# Tuning a minibinder against an HRDC domain-containing protein

The starting design is a 64-residue minibinder that lays a strand and a helix against an HRDC domain-containing protein from Desulfobacteraceae.

Target sequence: MKYKIFTYPVPPPESPEDLNGFLSSTRVVSVQSHFVVKKEIPYLIFIVEYLDSNKAKNQAAPKIDYREKLSEDDFIIFSQLRDLRKSLAEKEGVPVYAIFTNAQLAKIVEKRIENKQGLLSIQGVGESKVKKYGNTFIALCREIFSGLADTHKNETIQ

Starting design: NILVRLFRRFMRDYVSKGHRLPFSVRVTEDGFTLRFLFDDDDDDDDRRQSYINFINAFFSFLAQ

Here is the predicted structure of the unmutated complex.
């Protein structure tokens, strides 16, 4: 992770063109803004956490279109997992990829992972993430995958 | 703290217009902090633009 700091006086310019340009051209993780008064002088401080642009190009190329990568059924399940991830991220105040990345969620769906051992098999998923989030995701996965199997269960109930 | 008072006045008007805030706020002894988180979802550009729009509006308010 890298950090870049932007500081503006009060009164500031009408818009922070350099900050906005950086936010638009960089893979930003978070922005923490500190609006403080020190020795009676007000400051607007922006701490931008970001990924290196060369590293971002080498590691995480352009956005992957998971609608094209995944089957229609898998994409529907993937979207449900993304909704759960977003809900948890909002509750905890963390970025969604601090829970699971899109690549990790796609793996869960492709492999039909239903247990903690399966989650641990995914690259970048360790015991800490499984302990924090594993039960919640496994419960949803089991419900969804069981529902797919149960679509033909009308034959069983008399 | 003059920044806290200005921020509260700005936020009252901004929220009254129906805008949603893309960040969390903490008030401190020296002022306040905002924390904005990006995600890697397909709607990341909407969140980024929402944050940029907010910051531009606040800068314009303070520049007056």
């Amino acid at each position: 992770m890298k950090y870049k700091i932007f500081t503006y006086p009060v009164p500031p310019p009408e818009s922070p063109e350099d900050l906005n340009g950086f936010l638009s051209s960089t893979r930003v993780v978070s922005v923490q803004s500190h609006f403080v008064v020190k020795k009676e002088i007000p400051y607007l401080i922006f701490i931008v956490e970001y990924l290196d642009s060369n590293k971002a190009k080498n590691q995480a190329a352009p956005k992957i279109d998971y609608r094209e990568k995944l089957s229609e059924d898998d994409f529907i399940i993937f979207s449900q997992l993304r909704d759960l991830r977003k809900s948890l991220a909002e509750k905890e105040g963390v970025p969604v990829y601090a829970i699971f990345t899109n690549a990790q969620l796609a793996k869960i769906v492709e492999k039909r992972i239903e247990n903690k051992q399966g989650l641990l098999s995914i690259q970048g998923v360790g015991e800490s993430k499984v302990k924090k989030y594993g039960n919640t995701f496994i419960a949803l996965c089991r419900e969804i995958f069981s529902g797919l199997a149960d679509t033909h269960k009308n034959e069983t109930i008399q | 703290n003059i920044l806290v008072r200005l921020f509260r006045r700005f936020m009252r008007d901004y929220v009254s217009k129906g805008h949603r805030l893309p960040f969390s706020v903490r008030v401190t002894e020296d002022g306040f902090t905002l924390r904005f988180l990006f995600d890697d979802d397909d709607d990341d550009d909407d969140r980024r633009q929402s944050y940029i729009n907010f910051i531009n509006a606040f800068f314009s308010f303070l520049a007056q």

The binder's second strand pairs with the target strand carrying V31, S33 and F35. Its second helix covers a neighboring hydrophobic patch, and its first helix contributes L3. Every structure and binding verdict here comes from computation rather than experiment. Each trial modifies the baseline, the best design so far. Residues are the binder's unless assigned to the target.

## The rim and the paired strand

Problem: Is K17Q/P22L/S60K predicted to bind more strongly or more weakly than the baseline?

Solution: Neither; it comes out about equal. Position 17 in the first helix and loop position 22 make no steady contact, and position 60 only grazes target E14 with either side chain. The starting design remains the baseline.

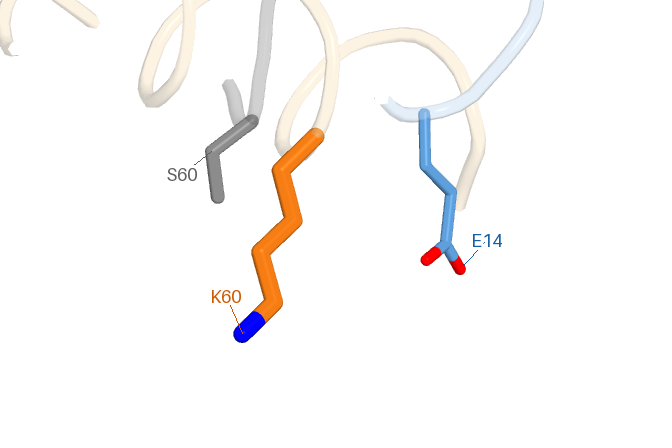
S60K beside target E14, with the old side chain gray, the new one orange and target residues blue. Dashes in these pictures mark polar contacts in a single prediction; the text follows the consensus of the predictions, so the two can differ.

Problem: Would F32N/I52M/F59M lose its modelled grip on the target?

Solution: Yes, severely, and no reliable pose emerges. In the baseline, strand residue F32 rests against target F35, while in the second helix I52 meets target N20 and L23, and F59 nestles among target Y8, P12, L44 and F46. Removing both aromatic rings plausibly strips away hydrophobic anchors.

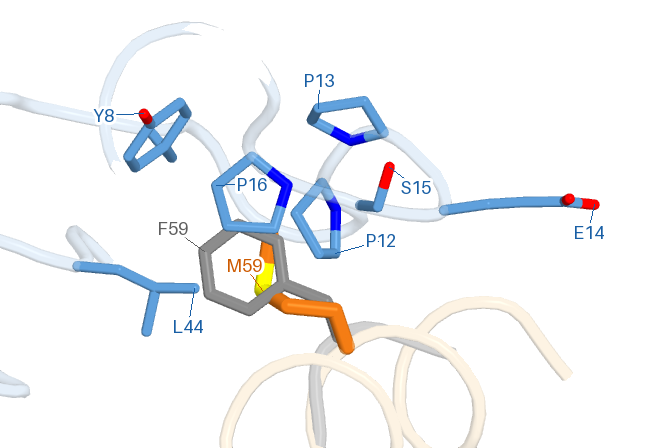
F59M overlaid on the earlier pose, near target Y8, P12, P16 and L44.

Problem: In which direction, if any, does T33S/D41V/D42N move predicted binding?

Solution: There is no real change. The pose shifts and strand residue S33 settles against target H34. Loop positions 41 and 42 lose only glancing contacts, so their charges seem dispensable here.

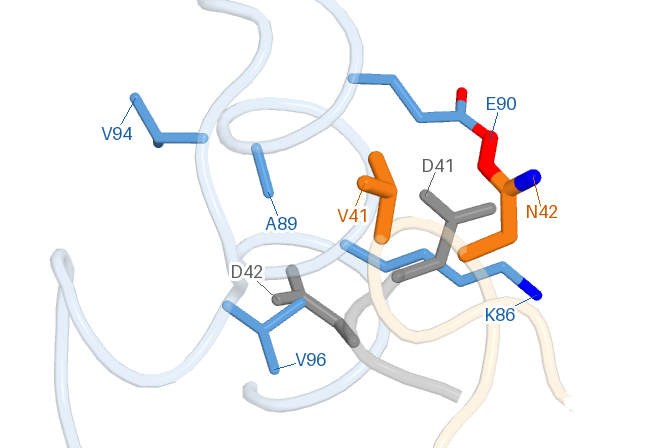
D41V/D42N near target K86, E90 and V96, with the old binder overlaid on the new pose.

Problem: Which better describes R35F/L37K/F38Y, a stronger predicted binder or a weaker one?

Solution: Neither. On the strand, the new phenylalanine reaches target Q32. In the following loop, K37 trades leucine's nonpolar contact for a hydrogen bond to the target G93 backbone, and Y38 keeps its pairing with target V29. These exchanges appear to balance.

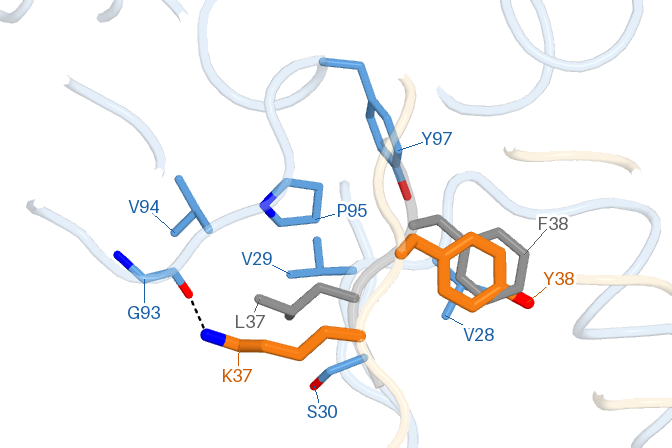
F38Y/L37K near target V29, G93 and Y97.

## The helices and the acidic loop

Problem: Is L3A/I55V/L62V expected to loosen the binder's grip?

Solution: Yes. All three helical side chains shrink. Position 3 gives up target V10, V36, V37 and P42, position 55 loses target F46, and position 62 loses target L44. Shorter side chains probably leave this hydrophobic surface underfilled.

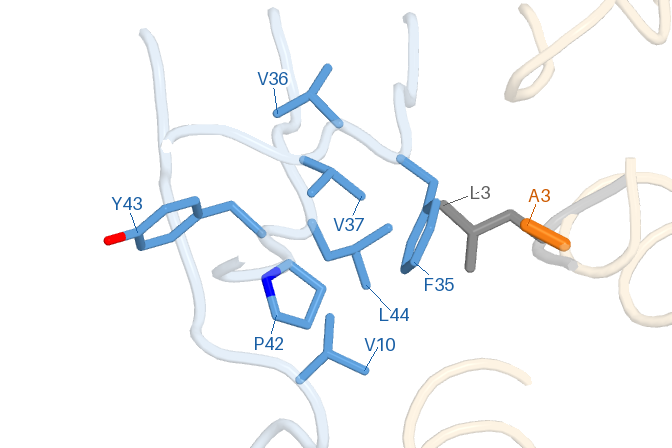
L3A near target V10, F35, V37 and P42.

Problem: Which way, if at all, does computed binding go with D39N/D43Y/R48Y?

Solution: Downward. In the second helix, R48 hydrogen-bonds to the target L23 backbone, whereas tyrosine merely leans on that residue. Loop positions 39 and 43 touch little before or after. The lost bond may matter, but the pose also moves.

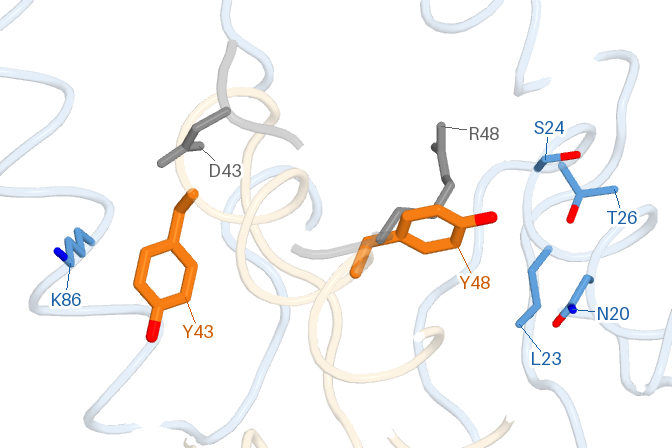
R48Y/D43Y near target N20, L23 and S24.

Problem: Is D39E/D42E/F59Y a stronger or weaker binder in the model?

Solution: A weaker one. E39 gains a salt bridge to target K86 but approaches the like-charged target E90, and E42 stays peripheral. Y59 loses phenylalanine's contacts with target L44 and F46, suggesting that a hydroxyl suits this nonpolar pocket poorly.

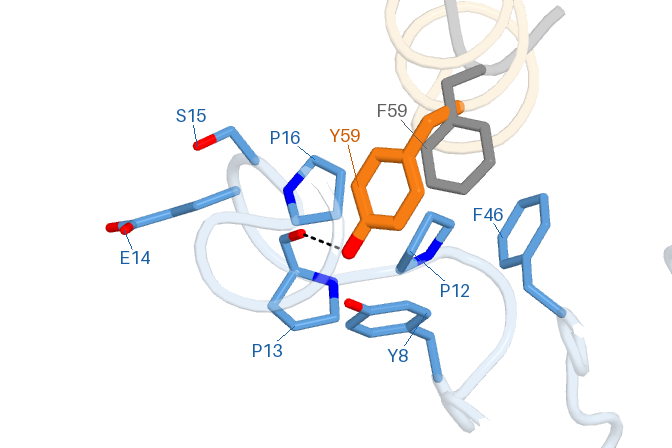
F59Y near target Y8, P12, P16 and F46.

## Along the target's strand

Problem: Would L34A/F38M/F58S lose grip, according to the prediction?

Solution: Yes. The pose shifts, and strand position 34 loses its backbone bond to target S33 and its contact with target F35. Helix position 58 also leaves target F35, while M38 stays near target V29 without the backbone bond. Weaker pairing and an uncovered aromatic ring are likely costs.

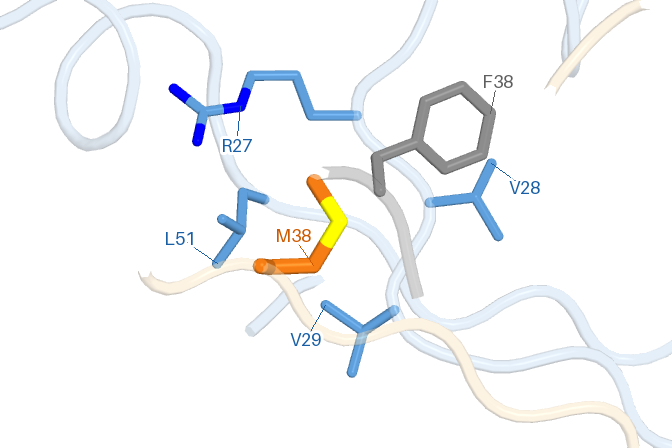
F38M near target V28 and V29, with the old binder overlaid on the new pose.

Problem: What is the direction of any predicted change in binding for T28R/Y51M/N53D?

Solution: Upward, and this variant becomes the baseline. On the first strand, T28 has no steady partner, but the longer R28 hydrogen-bonds to target H34 and the target S33 backbone. In the second helix, M51 touches target V31 but gives up tyrosine's contact with target L23 and bond to target S33. D53 makes no steady contact.

The strand pairing also slides by two residues: F32 now pairs with target S33, L34 with target V31, and F36 with target V29. This new register may explain the gain, which no single substitution can claim.

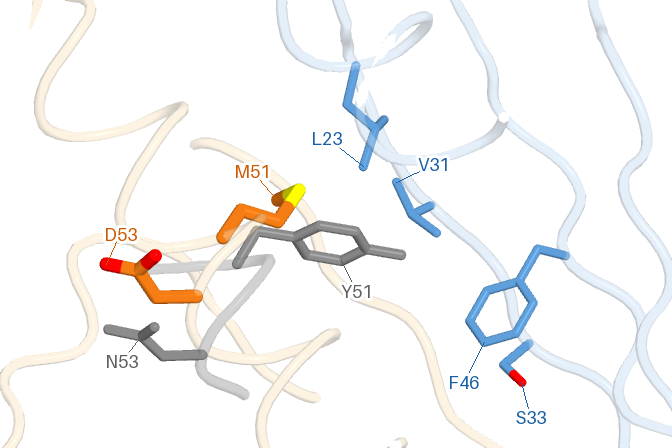
Y51M/N53D near target L23, V31 and S33.

Problem: Against this new baseline, is D30M/R35F/D43Y predicted to be stronger or weaker?

Solution: Weaker. Loop residue D30 now hydrogen-bonds to target H34, and R35 and D43 form salt bridges with target E49 and R27, respectively. The substitutions erase these links, and Y43's new bonds to the target backbone apparently fail to compensate.

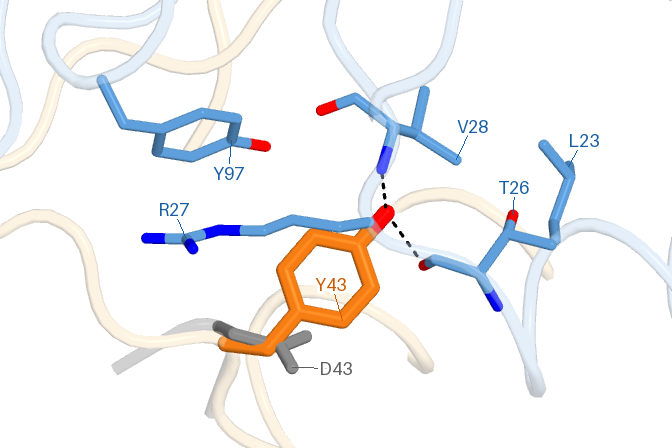
D43Y near target T26, R27 and V28, with the old binder overlaid on the new pose.

Problem: Does R35S/F36D/F38P lose its computed grip?

Solution: Yes. S35 loses the bridge to target E49, D36 loses the pairing with target V29, and P38 gives up phenylalanine's contacts with target E90 and P95. The strand's end and the adjoining loop seem to lose their footing.

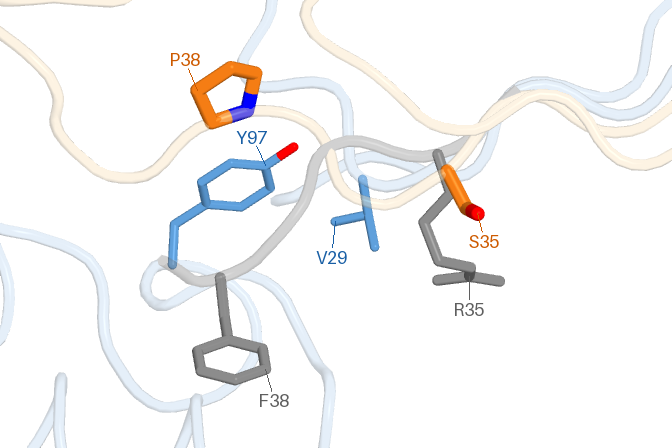
F38P/R35S near target V29 and Y97, with the old binder overlaid on the new pose.

## The hydrophobic patch and its neighboring loops

Problem: Where does L34W/D41F/I55F take predicted binding?

Solution: Sharply downward. W34 and F55 both touch more of the target, including its V31 and F46, but F41 loses aspartate's salt bridges to target R82 and R85. The pose shifts, and V4 and F7 leave target F35. The bulky rings may be wedging the first helix away.

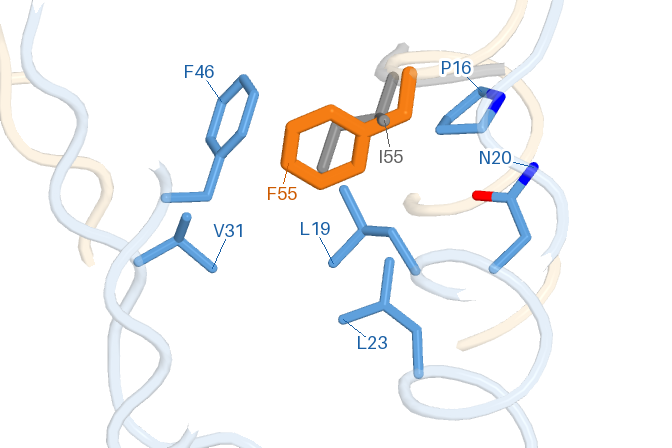
I55F near target L19, L23, V31 and F46.

Problem: Should we expect R35S/F36D/D42A to bind more strongly or more weakly?

Solution: Neither; the prediction is about level. The links to target E49 and V29 go again, but A42, unlike the aspartate, reaches target I64 and Y66, and L37 finds target V28 and V29. Comparison with the previous R35S/F36D variant suggests that F38P is costly, that D42A compensates, or both.

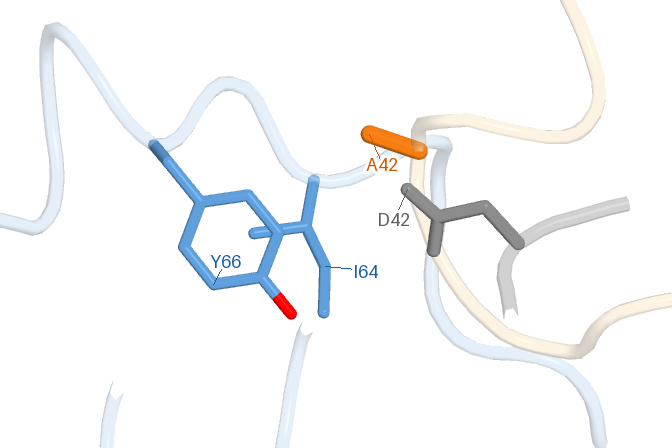
D42A near target I64 and Y66, with the old binder overlaid on the new pose.

Problem: Would T33W/D45Q/L62F slacken the modelled grip?

Solution: Yes. W33 leans on target Q32, and Q45, at the start of the second helix, remains marginal. F62 exchanges target L44 for target V10, while L3 loses target V10 and both V4 and F7 leave target F35. Again, added bulk may displace the first helix.

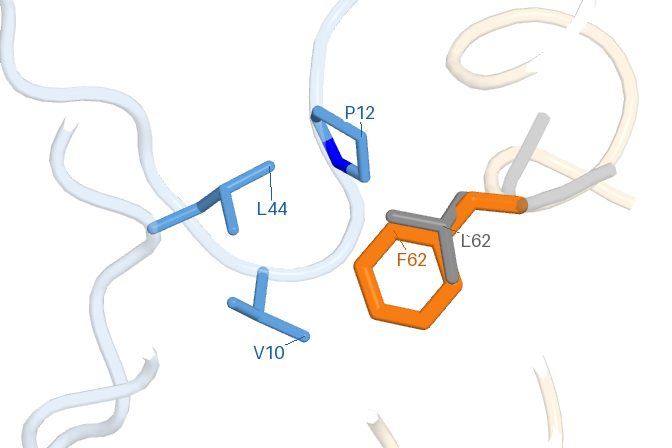
L62F near target V10, P12 and L44.

Problem: Does R28S/D42A/D45E send computed binding up or down?

Solution: It stays about the same. S28 loses arginine's hydrogen bonds, and neither A42 nor E45 holds the target. In the shifted pose, P22 and R47 reach target Y97, perhaps offsetting the loss. R28 therefore looks replaceable in this setting.

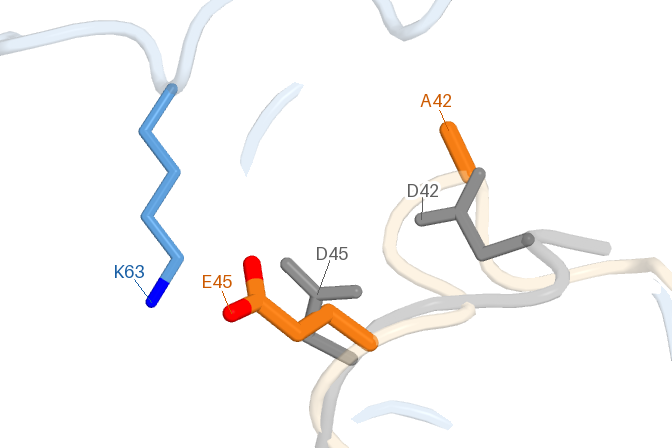
D42A/D45E near target K63, with the old binder overlaid on the new pose.

## Around target F35

Problem: Is V4A/F32M/L34N predicted to be the stronger or the weaker binder?

Solution: Far weaker, with no dependable placement on the target. In the baseline, V4 touches target F35, F32 lies against target S33, F35 and F46, and L34 pairs with target V31. Trimming V4, removing the ring and making position 34 polar probably undermine the strand and its hydrophobic support.

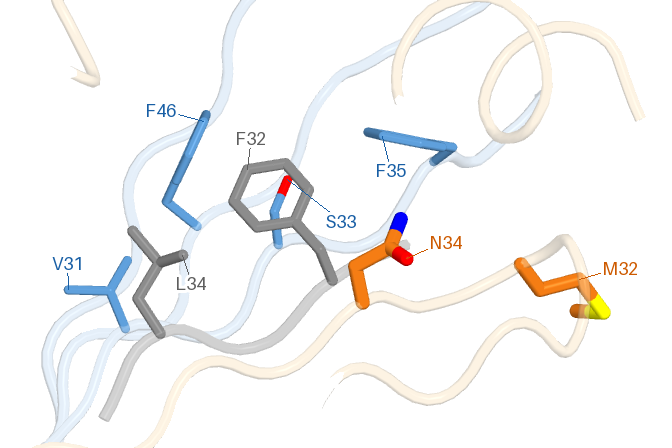
F32M/L34N overlaid on the earlier pose, near target V31, S33, F35 and F46.

Problem: Would L3V/F58K/L62Q lose grip in the model?

Solution: Yes, by a wide margin. V3 and K58 lose their contacts, and Q62 keeps target L44 but not target P12. V4, F7 and F32 also leave target F35. Charged and polar side chains seem ill suited to this hydrophobic cluster.

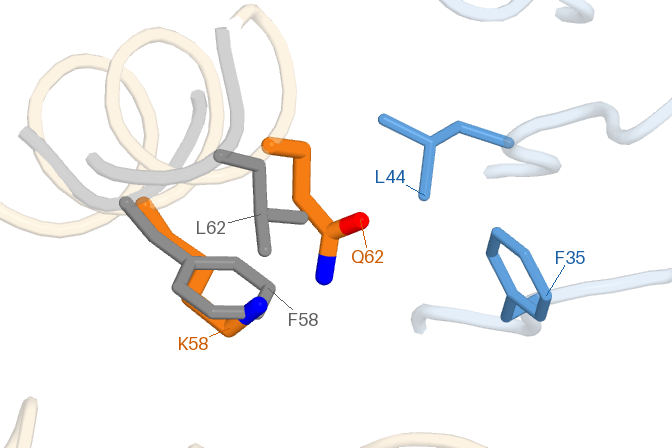
L62Q/F58K near target F35 and L44, with the old binder overlaid on the new pose.

Problem: In which direction, if any, does V4M/D30H/D41E shift predicted binding?

Solution: Upward, giving a new baseline. M4 keeps a nonpolar contact with target F35. H30 retains the backbone bond to that residue, though the bond to target H34 goes. E41 preserves the salt bridges to target R82 and R85 and also touches target V96. Longer side chains of similar chemistry at 4 and 41 may fit better, but their effects are not isolated.

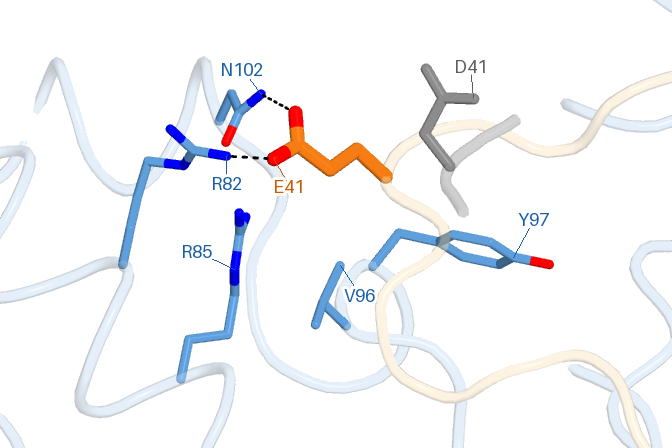
D41E near target R82, R85 and V96, with the old binder overlaid on the new pose.

## What this target wants

The best design carries T28R/Y51M/N53D and V4M/D30H/D41E. It has a confidently modelled interface and is predicted to bind far better than the start.

Final design: NILMRLFRRFMRDYVSKGHRLPFSVRVREHGFTLRFLFDDEDDDDDRRQSMIDFINAFFSFLAQ

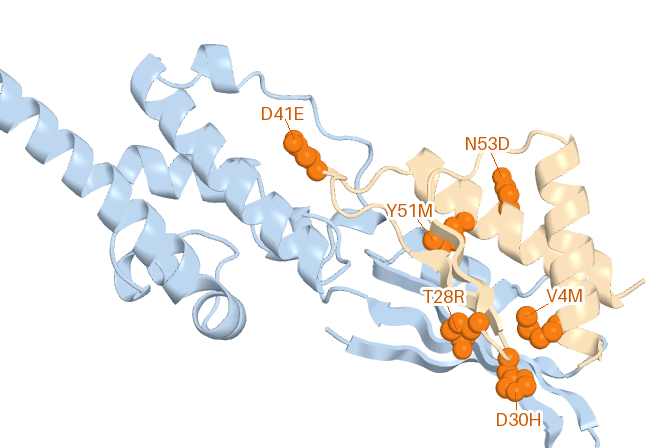
The final complex, with the target pale blue, the binder pale orange and the substituted side chains as orange spheres.

The predictions favor backbone pairing from binder positions 30, 32, 34 and 36 to target F35, S33, V31 and V29. They also favor hydrophobic cover for target F35 from L3, M4, F7, F32 and F58. The second helix does best with phenylalanine at 59, against target Y8, P12, P16 and F46, and leucine at 62, against target P12 and L44. At the edge, an acidic residue at 41 complements target R82 and R85, and F38 rests against target K86, A89 and E90. R28 and R35 add polar links that appear more negotiable.

Since substitutions come in groups, preferences at single positions remain inferences. Still, the predictions argue against shrinking the hydrophobic cluster or making it polar, against proline at 38, and against large rings at 34, 55 and 62, where added bulk accompanies lost contacts in the first helix.